# Mutating a minibinder against a RidA family protein

The target was a RidA family protein from Pseudomonadota: MNNEEIVRSGTTARWSDTVAWNGLLFLCEVPEKLDADIAAQAREMLGMLAKRLADNDSSPERLLSVTIYLPQAQDLARFNEIWEAWLPASCAPVRACIHAALTNPLMRVEIQAMAARRHSAH

The starting binder was a 68-residue miniprotein: VELSEEEKERILAELSAIQRILDRAMDILIEAAIKRGKGGLYRSPYYQAVFRLYFIAREVQRELREQR

The predicted pose of the binder on its target:
Amino acid sequence: MNNEEIVRSGTTARWSDTVAWNGLLFLCEVPEKLDADIAAQAREMLGMLAKRLADNDSSPERLLSVTIYLPQAQDLARFNEIWEAWLPASCAPVRACIHAALTNPLMRVEIQAMAARRHSAH
Amino acid sequence: VELSEEEKERILAELSAIQRILDRAMDILIEAAIKRGKGGLYRSPYYQAVFRLYFIAREVQRELREQR
């Protein structure tokens, strides 16, 4: 128990921005410039994801599982092109990509992710 | 020195314009990676540098907005 500390960041009454436990990191990211098209929203979101991973001793190569929420079915092909171009080769995580409404109708994409953190000696 | 609300809005607009220019550079990098069929753009020093500048602009915008 006391050697498996849970570390939370950006915690509110309803959520945390990140949760880390036992070498695992859990997070979600959304784009901020919502007046942009799917390509710009995806580029921004993936950049924010990479930054948050780096800030928490992780990286895109260490993604384990992702769920991609794409409200608009026509956005899938374009998102996949950007995702595949961005993602390090041979490091693709387990992935679900689903068509679902998001609470802000201008938001074209959201990602929920789990990643492995680096241990200190690396 | 204090900034007027008009001066703050002008700076915020210029920072947003910088972000749009940087996103166009990202678009070019992504399209180049797509054309070549290679992943791993995340590791590109150019890609990382462009995003670093993008996020610096974003943090300045947040700070200016929080001074209200």

All structures and binding outcomes here are a computer model's predictions, not measurements.

Variant 1. Asp23→Asn, in the binder's first helix, was expected to reduce affinity sharply. Aspartate had formed a salt bridge with target Arg43, which a neutral amide cannot do. The charge may have mattered, but the variant could not be placed reliably on the target, so the explanation remained uncertain.

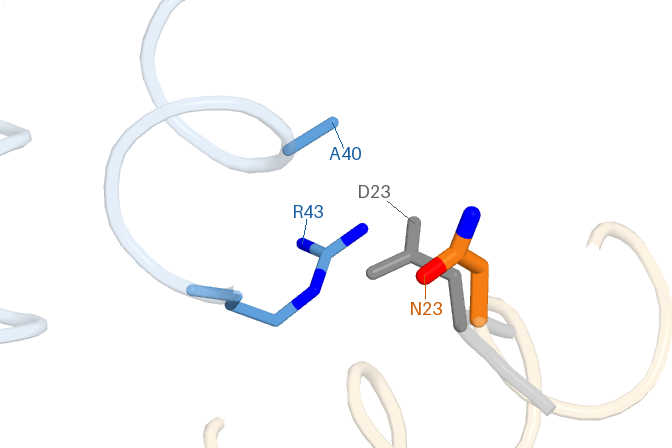
Asp23→Asn near target Ala40 and Arg43, with the old side chain gray, the new one orange and target residues blue. Throughout, dashed lines are the polar contacts of just the one model drawn; the description keeps to bonds found in a majority of the models.

Variant 2. Gln19→Asp/Asp23→Trp, both in the first helix, was expected to hurt binding. Position 19 lost its hydrogen bond to target Lys33, while tryptophan lay against target Lys33 and Ala40 in place of the Arg43 salt bridge. Binder Asp27 also lost its bridge to target Arg78. The new packing apparently did not repay these polar losses.

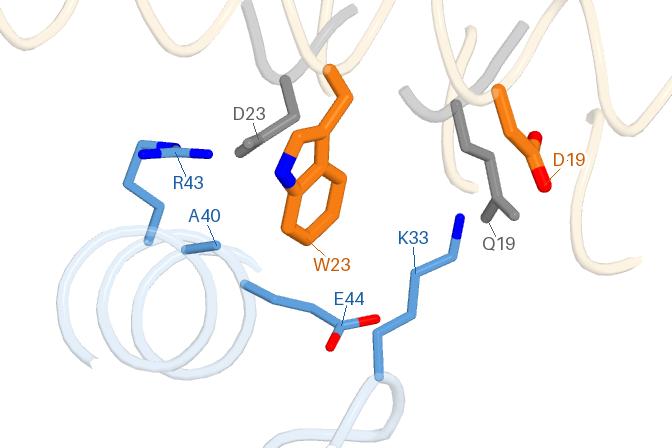
Gln19→Asp/Asp23→Trp with target Lys33, Ala40, Arg43 and Glu44.

Variant 3. In the second helix, Tyr54→Phe was expected to reduce affinity. Tyrosine had rested against target Glu44 and hydrogen-bonded to it, whereas phenylalanine hardly reached it. The hydroxyl probably suited this acidic neighbor, although more distant contacts with target Lys33 and Arg78 were lost too.

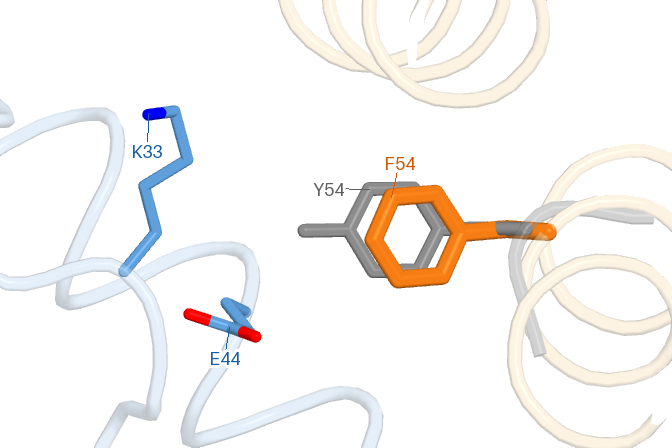
Tyr54→Phe with target Lys33 and Glu44.

Variant 4. Arg43→Met, in the loop between the binder's helices, left predicted affinity essentially unchanged. The salt bridge to target Glu61 disappeared, and binder Tyr42 gained a hydrogen bond to that residue's backbone. The bridge therefore seemed dispensable, and the starting design remained the parent.

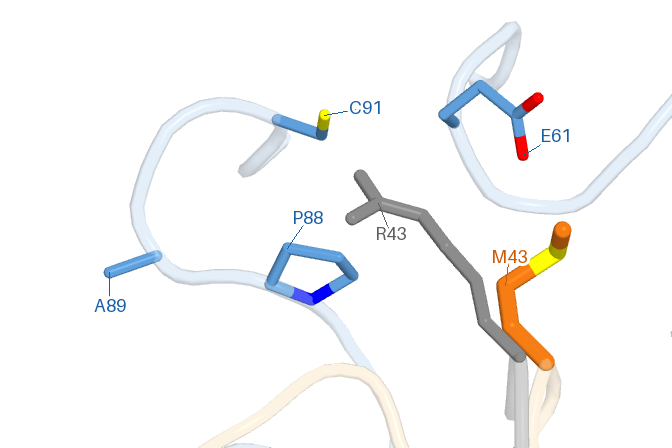
Arg43→Met with target Glu61, Pro88, Ala89 and Cys91.

Variant 5. With Gly40→Val/Arg58→His, binding was expected to suffer. Loop residue Gly40 had made backbone hydrogen bonds to target Ala85 and Leu87, but valine only grazed Ala85. In the second helix, histidine replaced a salt bridge to target Glu32 with a hydrogen bond and reached target Met48. Either mutation could have been responsible.

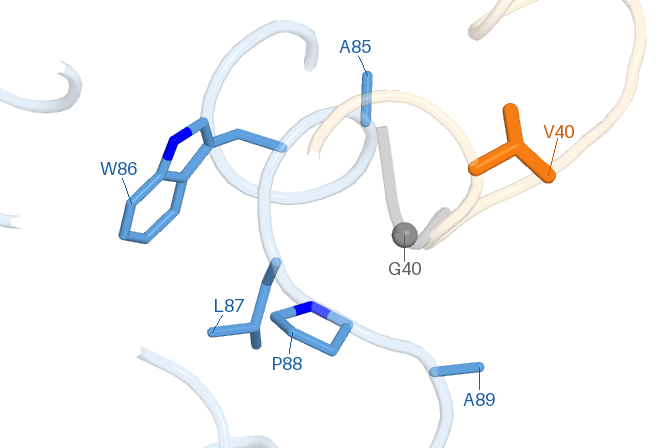
Gly40→Val beside target Ala85, Trp86, Leu87, Pro88 and Ala89.

Variant 6. Asp27→Glu/Ile30→Phe, in the first helix, was expected to enhance affinity and became the parent. Glutamate stayed against target Arg43 but lacked aspartate's salt bridges to Arg43 and Arg78. Phenylalanine kept contact with target Arg43 and Ile82 and exchanged Ala85 for Trp86. Better nonpolar packing was a plausible reason, though the two mutations were not separated.

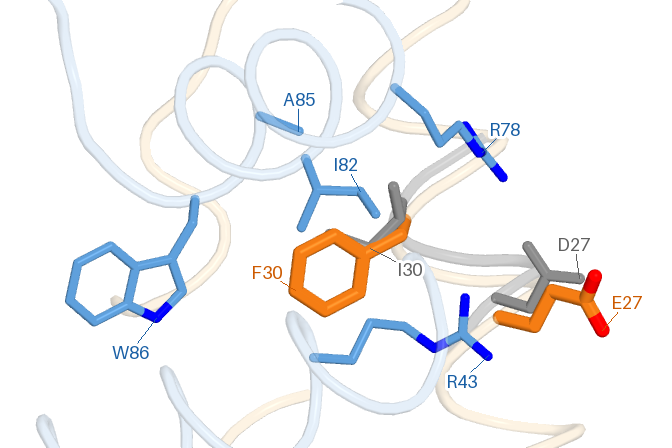
Asp27→Glu/Ile30→Phe with target Arg43, Arg78, Ile82, Ala85 and Trp86.

Variant 7. Gln19→Ile/Leu41→Arg brought a large drop in predicted affinity. In the parent, Gln19 had hydrogen-bonded to target Lys33, and the backbone of loop residue Leu41 to target Ala85 and Trp86. Isoleucine removed a polar group and arginine added a charge, but no dependable arrangement of the complex emerged to show which mattered.

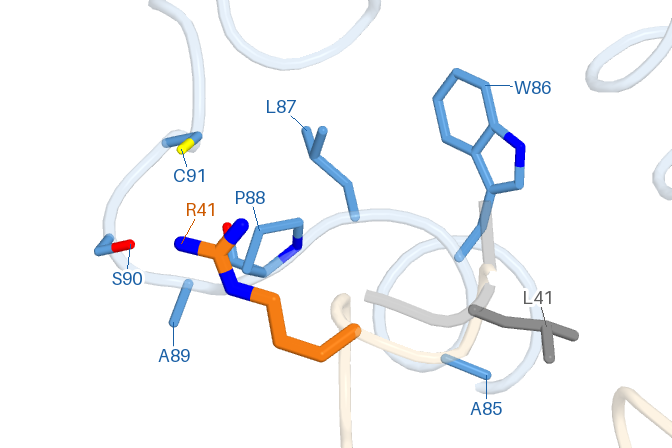
Leu41→Arg laid onto the parent's pose, near target Ala85 through Cys91.

Variant 8. Glu27→Ile/Gly40→His was expected to hurt binding badly. Isoleucine lay against target Arg43, as glutamate had. Histidine met target Pro88 but gave up glycine's backbone hydrogen bonds to Ala85 and Trp86, and binder Leu41 lost its bond to Trp86. This suggested a disturbed loop, without clearing the isoleucine.

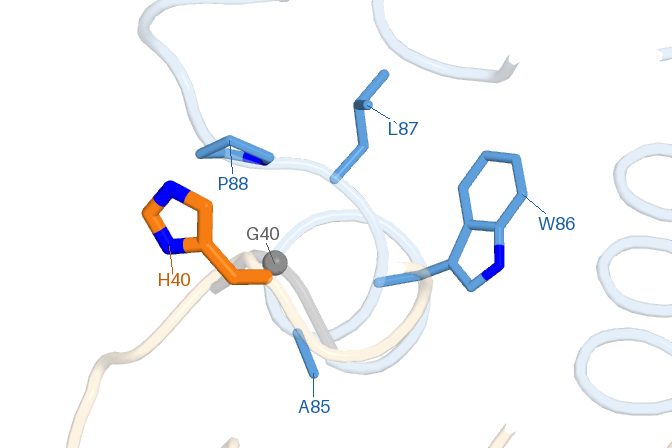
Gly40→His with target Ala85, Trp86, Leu87 and Pro88.

Variant 9. Glu27→Leu/Phe30→Val was expected to make little difference, and the parent was kept. Leucine preserved the contact with target Arg43, while valine touched Arg43 and Ile82 but no longer Trp86. In this combination, neither the acid nor the aromatic ring appeared essential.

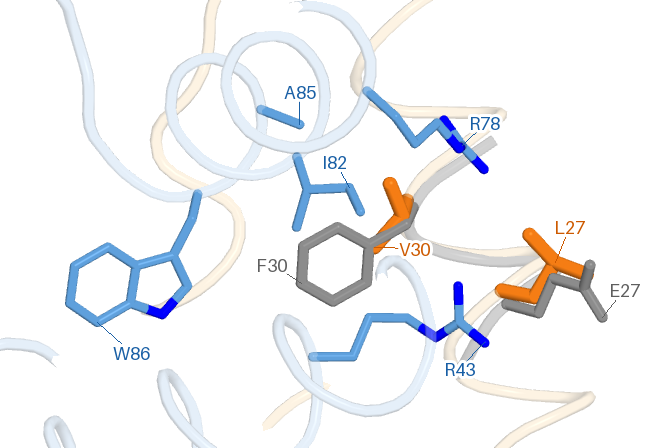
Glu27→Leu/Phe30→Val with target Arg43, Arg78, Ile82, Ala85 and Trp86.

Variant 10. Reduced affinity was expected for Glu27→Ile/Leu41→Phe. Position 27 still leaned on target Arg43, and position 41 retained its backbone hydrogen bonds to target Ala85 and Trp86. The contacts did not explain the decline.

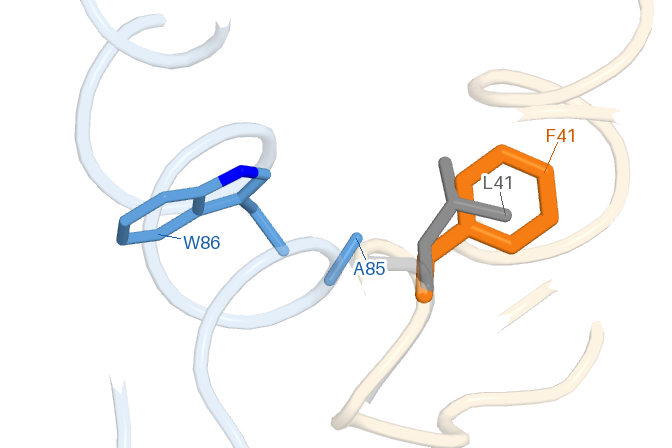
Leu41→Phe with target Ala85 and Trp86.

Variant 11. Arg43→Ser, in the binder's loop, was expected to help and was carried forward. Arginine had by then only brushed target Glu61, and serine lightly touched Glu61 and Pro88. Binder Tyr42 and Phe51 gained contact with target Ala50, while Asp23 switched its salt bridge from target Arg43 to Lys33. Since the long methionine had brought no gain in an earlier parent, a small side chain may have let the binder settle better.

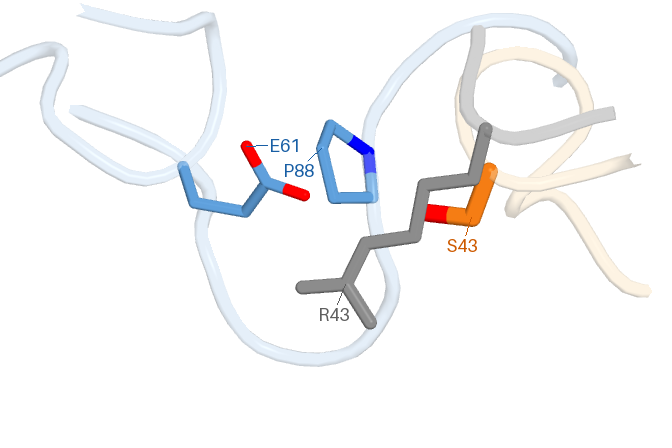
Arg43→Ser with target Glu61 and Pro88.

Variant 12. In the second helix, Phe55→Leu was expected to weaken binding. The ring had covered Gly47, Met48 and Lys51 on a target helix. Leucine reached only the latter two, and binder Phe51 lost contact with target Ala50. A flat ring may have fitted better over the space left by the target's glycine.

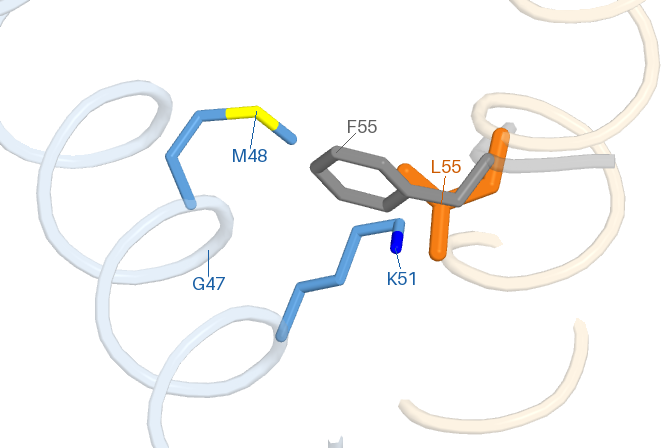
Phe55→Leu with target Gly47, Met48 and Lys51.

Variant 13. Phe55→Ile was also expected to reduce affinity. Isoleucine kept target Met48 and Lys51 but missed Gly47, and binder Phe51 again left target Ala50. Hydrophobicity alone seemed insufficient to replace the ring.

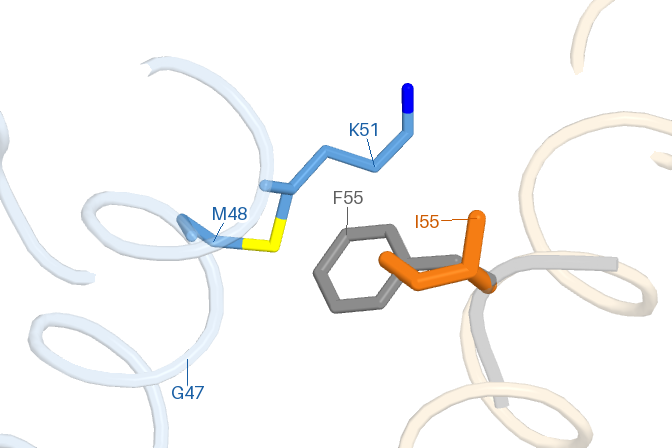
Phe55→Ile with target Gly47, Met48 and Lys51.

Variant 14. Gly40→Lys was expected to hurt affinity severely. The backbone hydrogen bonds to target Ala85 and Leu87 survived, and lysine added contact with Ala89, so the contacts did not account for the loss. Glycine adopts backbone angles that strain other residues, which might explain why every variant replacing it fared worse.

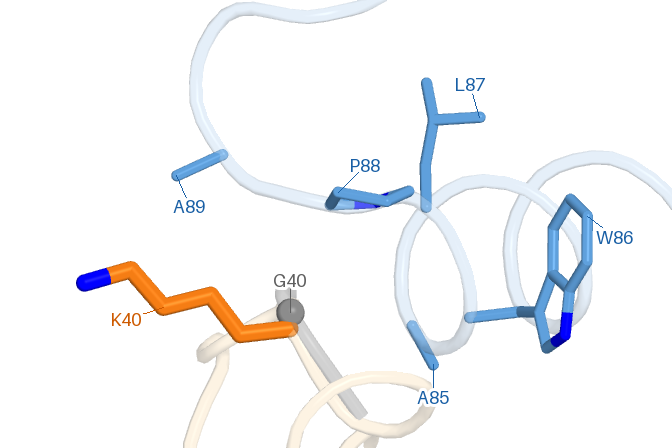
Gly40→Lys with target Ala85, Trp86, Leu87, Pro88 and Ala89.

Variant 15. For Leu41→Ile/Phe55→Asn, no appreciable change in affinity was expected, and the parent stayed. Isoleucine kept the backbone hydrogen bond to target Ala85 and added packing there, whereas asparagine only skimmed target Lys51. Binder Tyr47 lost target Trp86, Gln19 regained target Lys33, and Asp23 returned to target Arg43. Gains may have offset losses, so the ring at 55 was not indispensable in every setting.

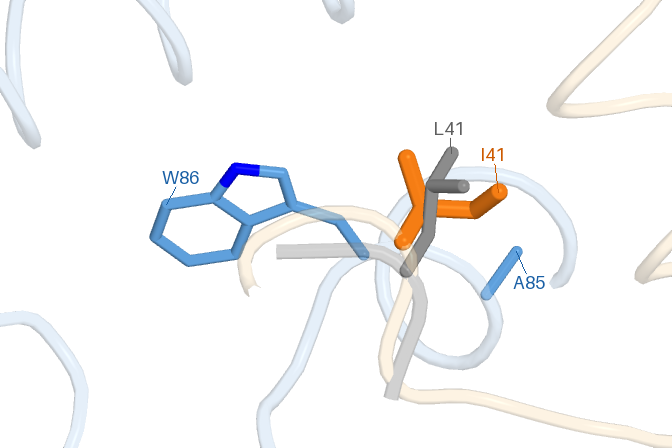
Leu41→Ile with target Ala85 and Trp86.

Variant 16. Phe51→Asn, in the second helix, was expected to enhance affinity and gave the next parent. Phenylalanine had lain across target Gly47, Ala50 and Lys51. Asparagine stayed against Gly47 and hydrogen-bonded to its backbone, which is accessible because glycine has no side chain. Binder Arg58 and Arg62 also gained salt bridges to target Glu44 and Glu32, respectively, suggesting that the helix sat more favorably.

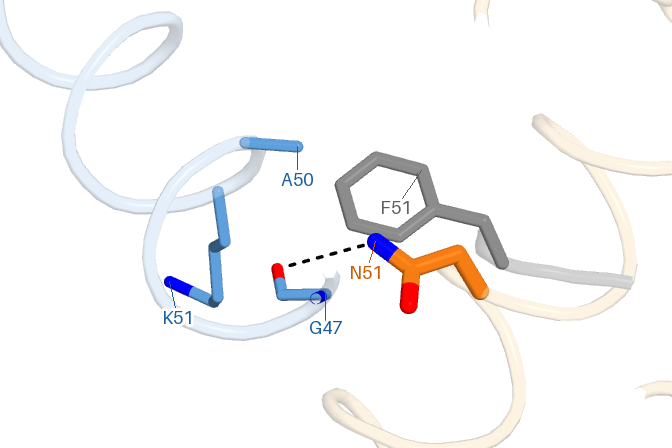
Phe51→Asn with target Gly47, Ala50 and Lys51.

Variant 17. Arg58→Glu was expected neither to help nor to hurt, and was not kept. It replaced salt bridges to target Glu32 and Glu44 with a like charge near Glu32, and binder Arg62 lost its bridge too. Binder Tyr54 gained a hydrogen bond to target Lys33, but the contacts did not readily explain such tolerance.

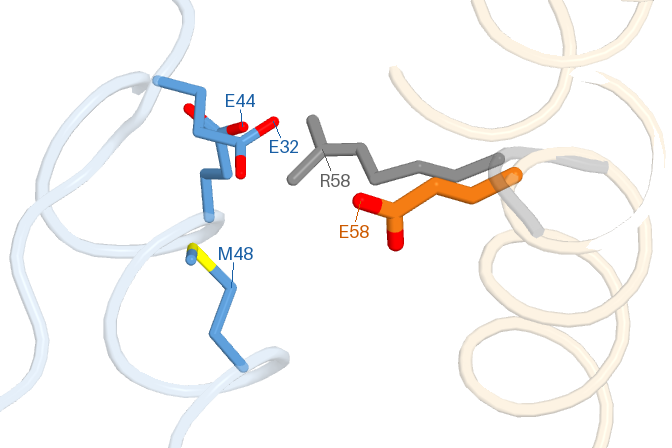
Arg58→Glu with target Glu32, Glu44 and Met48.

The best design was variant 16, which combined Asp27→Glu/Ile30→Phe/Arg43→Ser/Phe51→Asn. Its interface was modelled with confidence, and it was expected to bind far better than the starting design: VELSEEEKERILAELSAIQRILDRAMEILFEAAIKRGKGGLYSSPYYQAVNRLYFIAREVQRELREQR

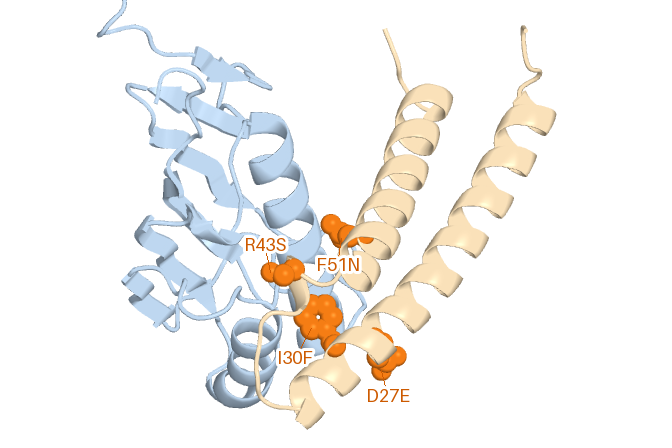
The final complex, with the target pale blue, the binder pale orange and side chains that differ from the start as orange spheres.

The predictions favored a binder whose loop paired its backbone with target Ala85 to Leu87, with glycine at 40 and a small serine at 43. Binder Tyr42 and Tyr47 met target Trp86, though neither was varied. In the first helix, they favored Asp23 near a basic target residue and Glu27 with Phe30 against target Arg43 and Ile82, with Leu27 and Val30 a comparable pair. In the second helix, they favored Asn51 bonding to the backbone of target Gly47, a ring at 55 over that same target helix, and the hydroxyl of Tyr54, although its contact with target Glu44 was not steady in the final model.

The predictions argued most strongly against replacing Gly40 or neutralizing Asp23, and also against leucine or isoleucine at 55. Isoleucine at 19 or 27 and arginine or phenylalanine at 41 appeared only in unfavorable pairs, so they remained suspects. Salt bridges from binder positions 43 and 58 could be lost at little predicted cost.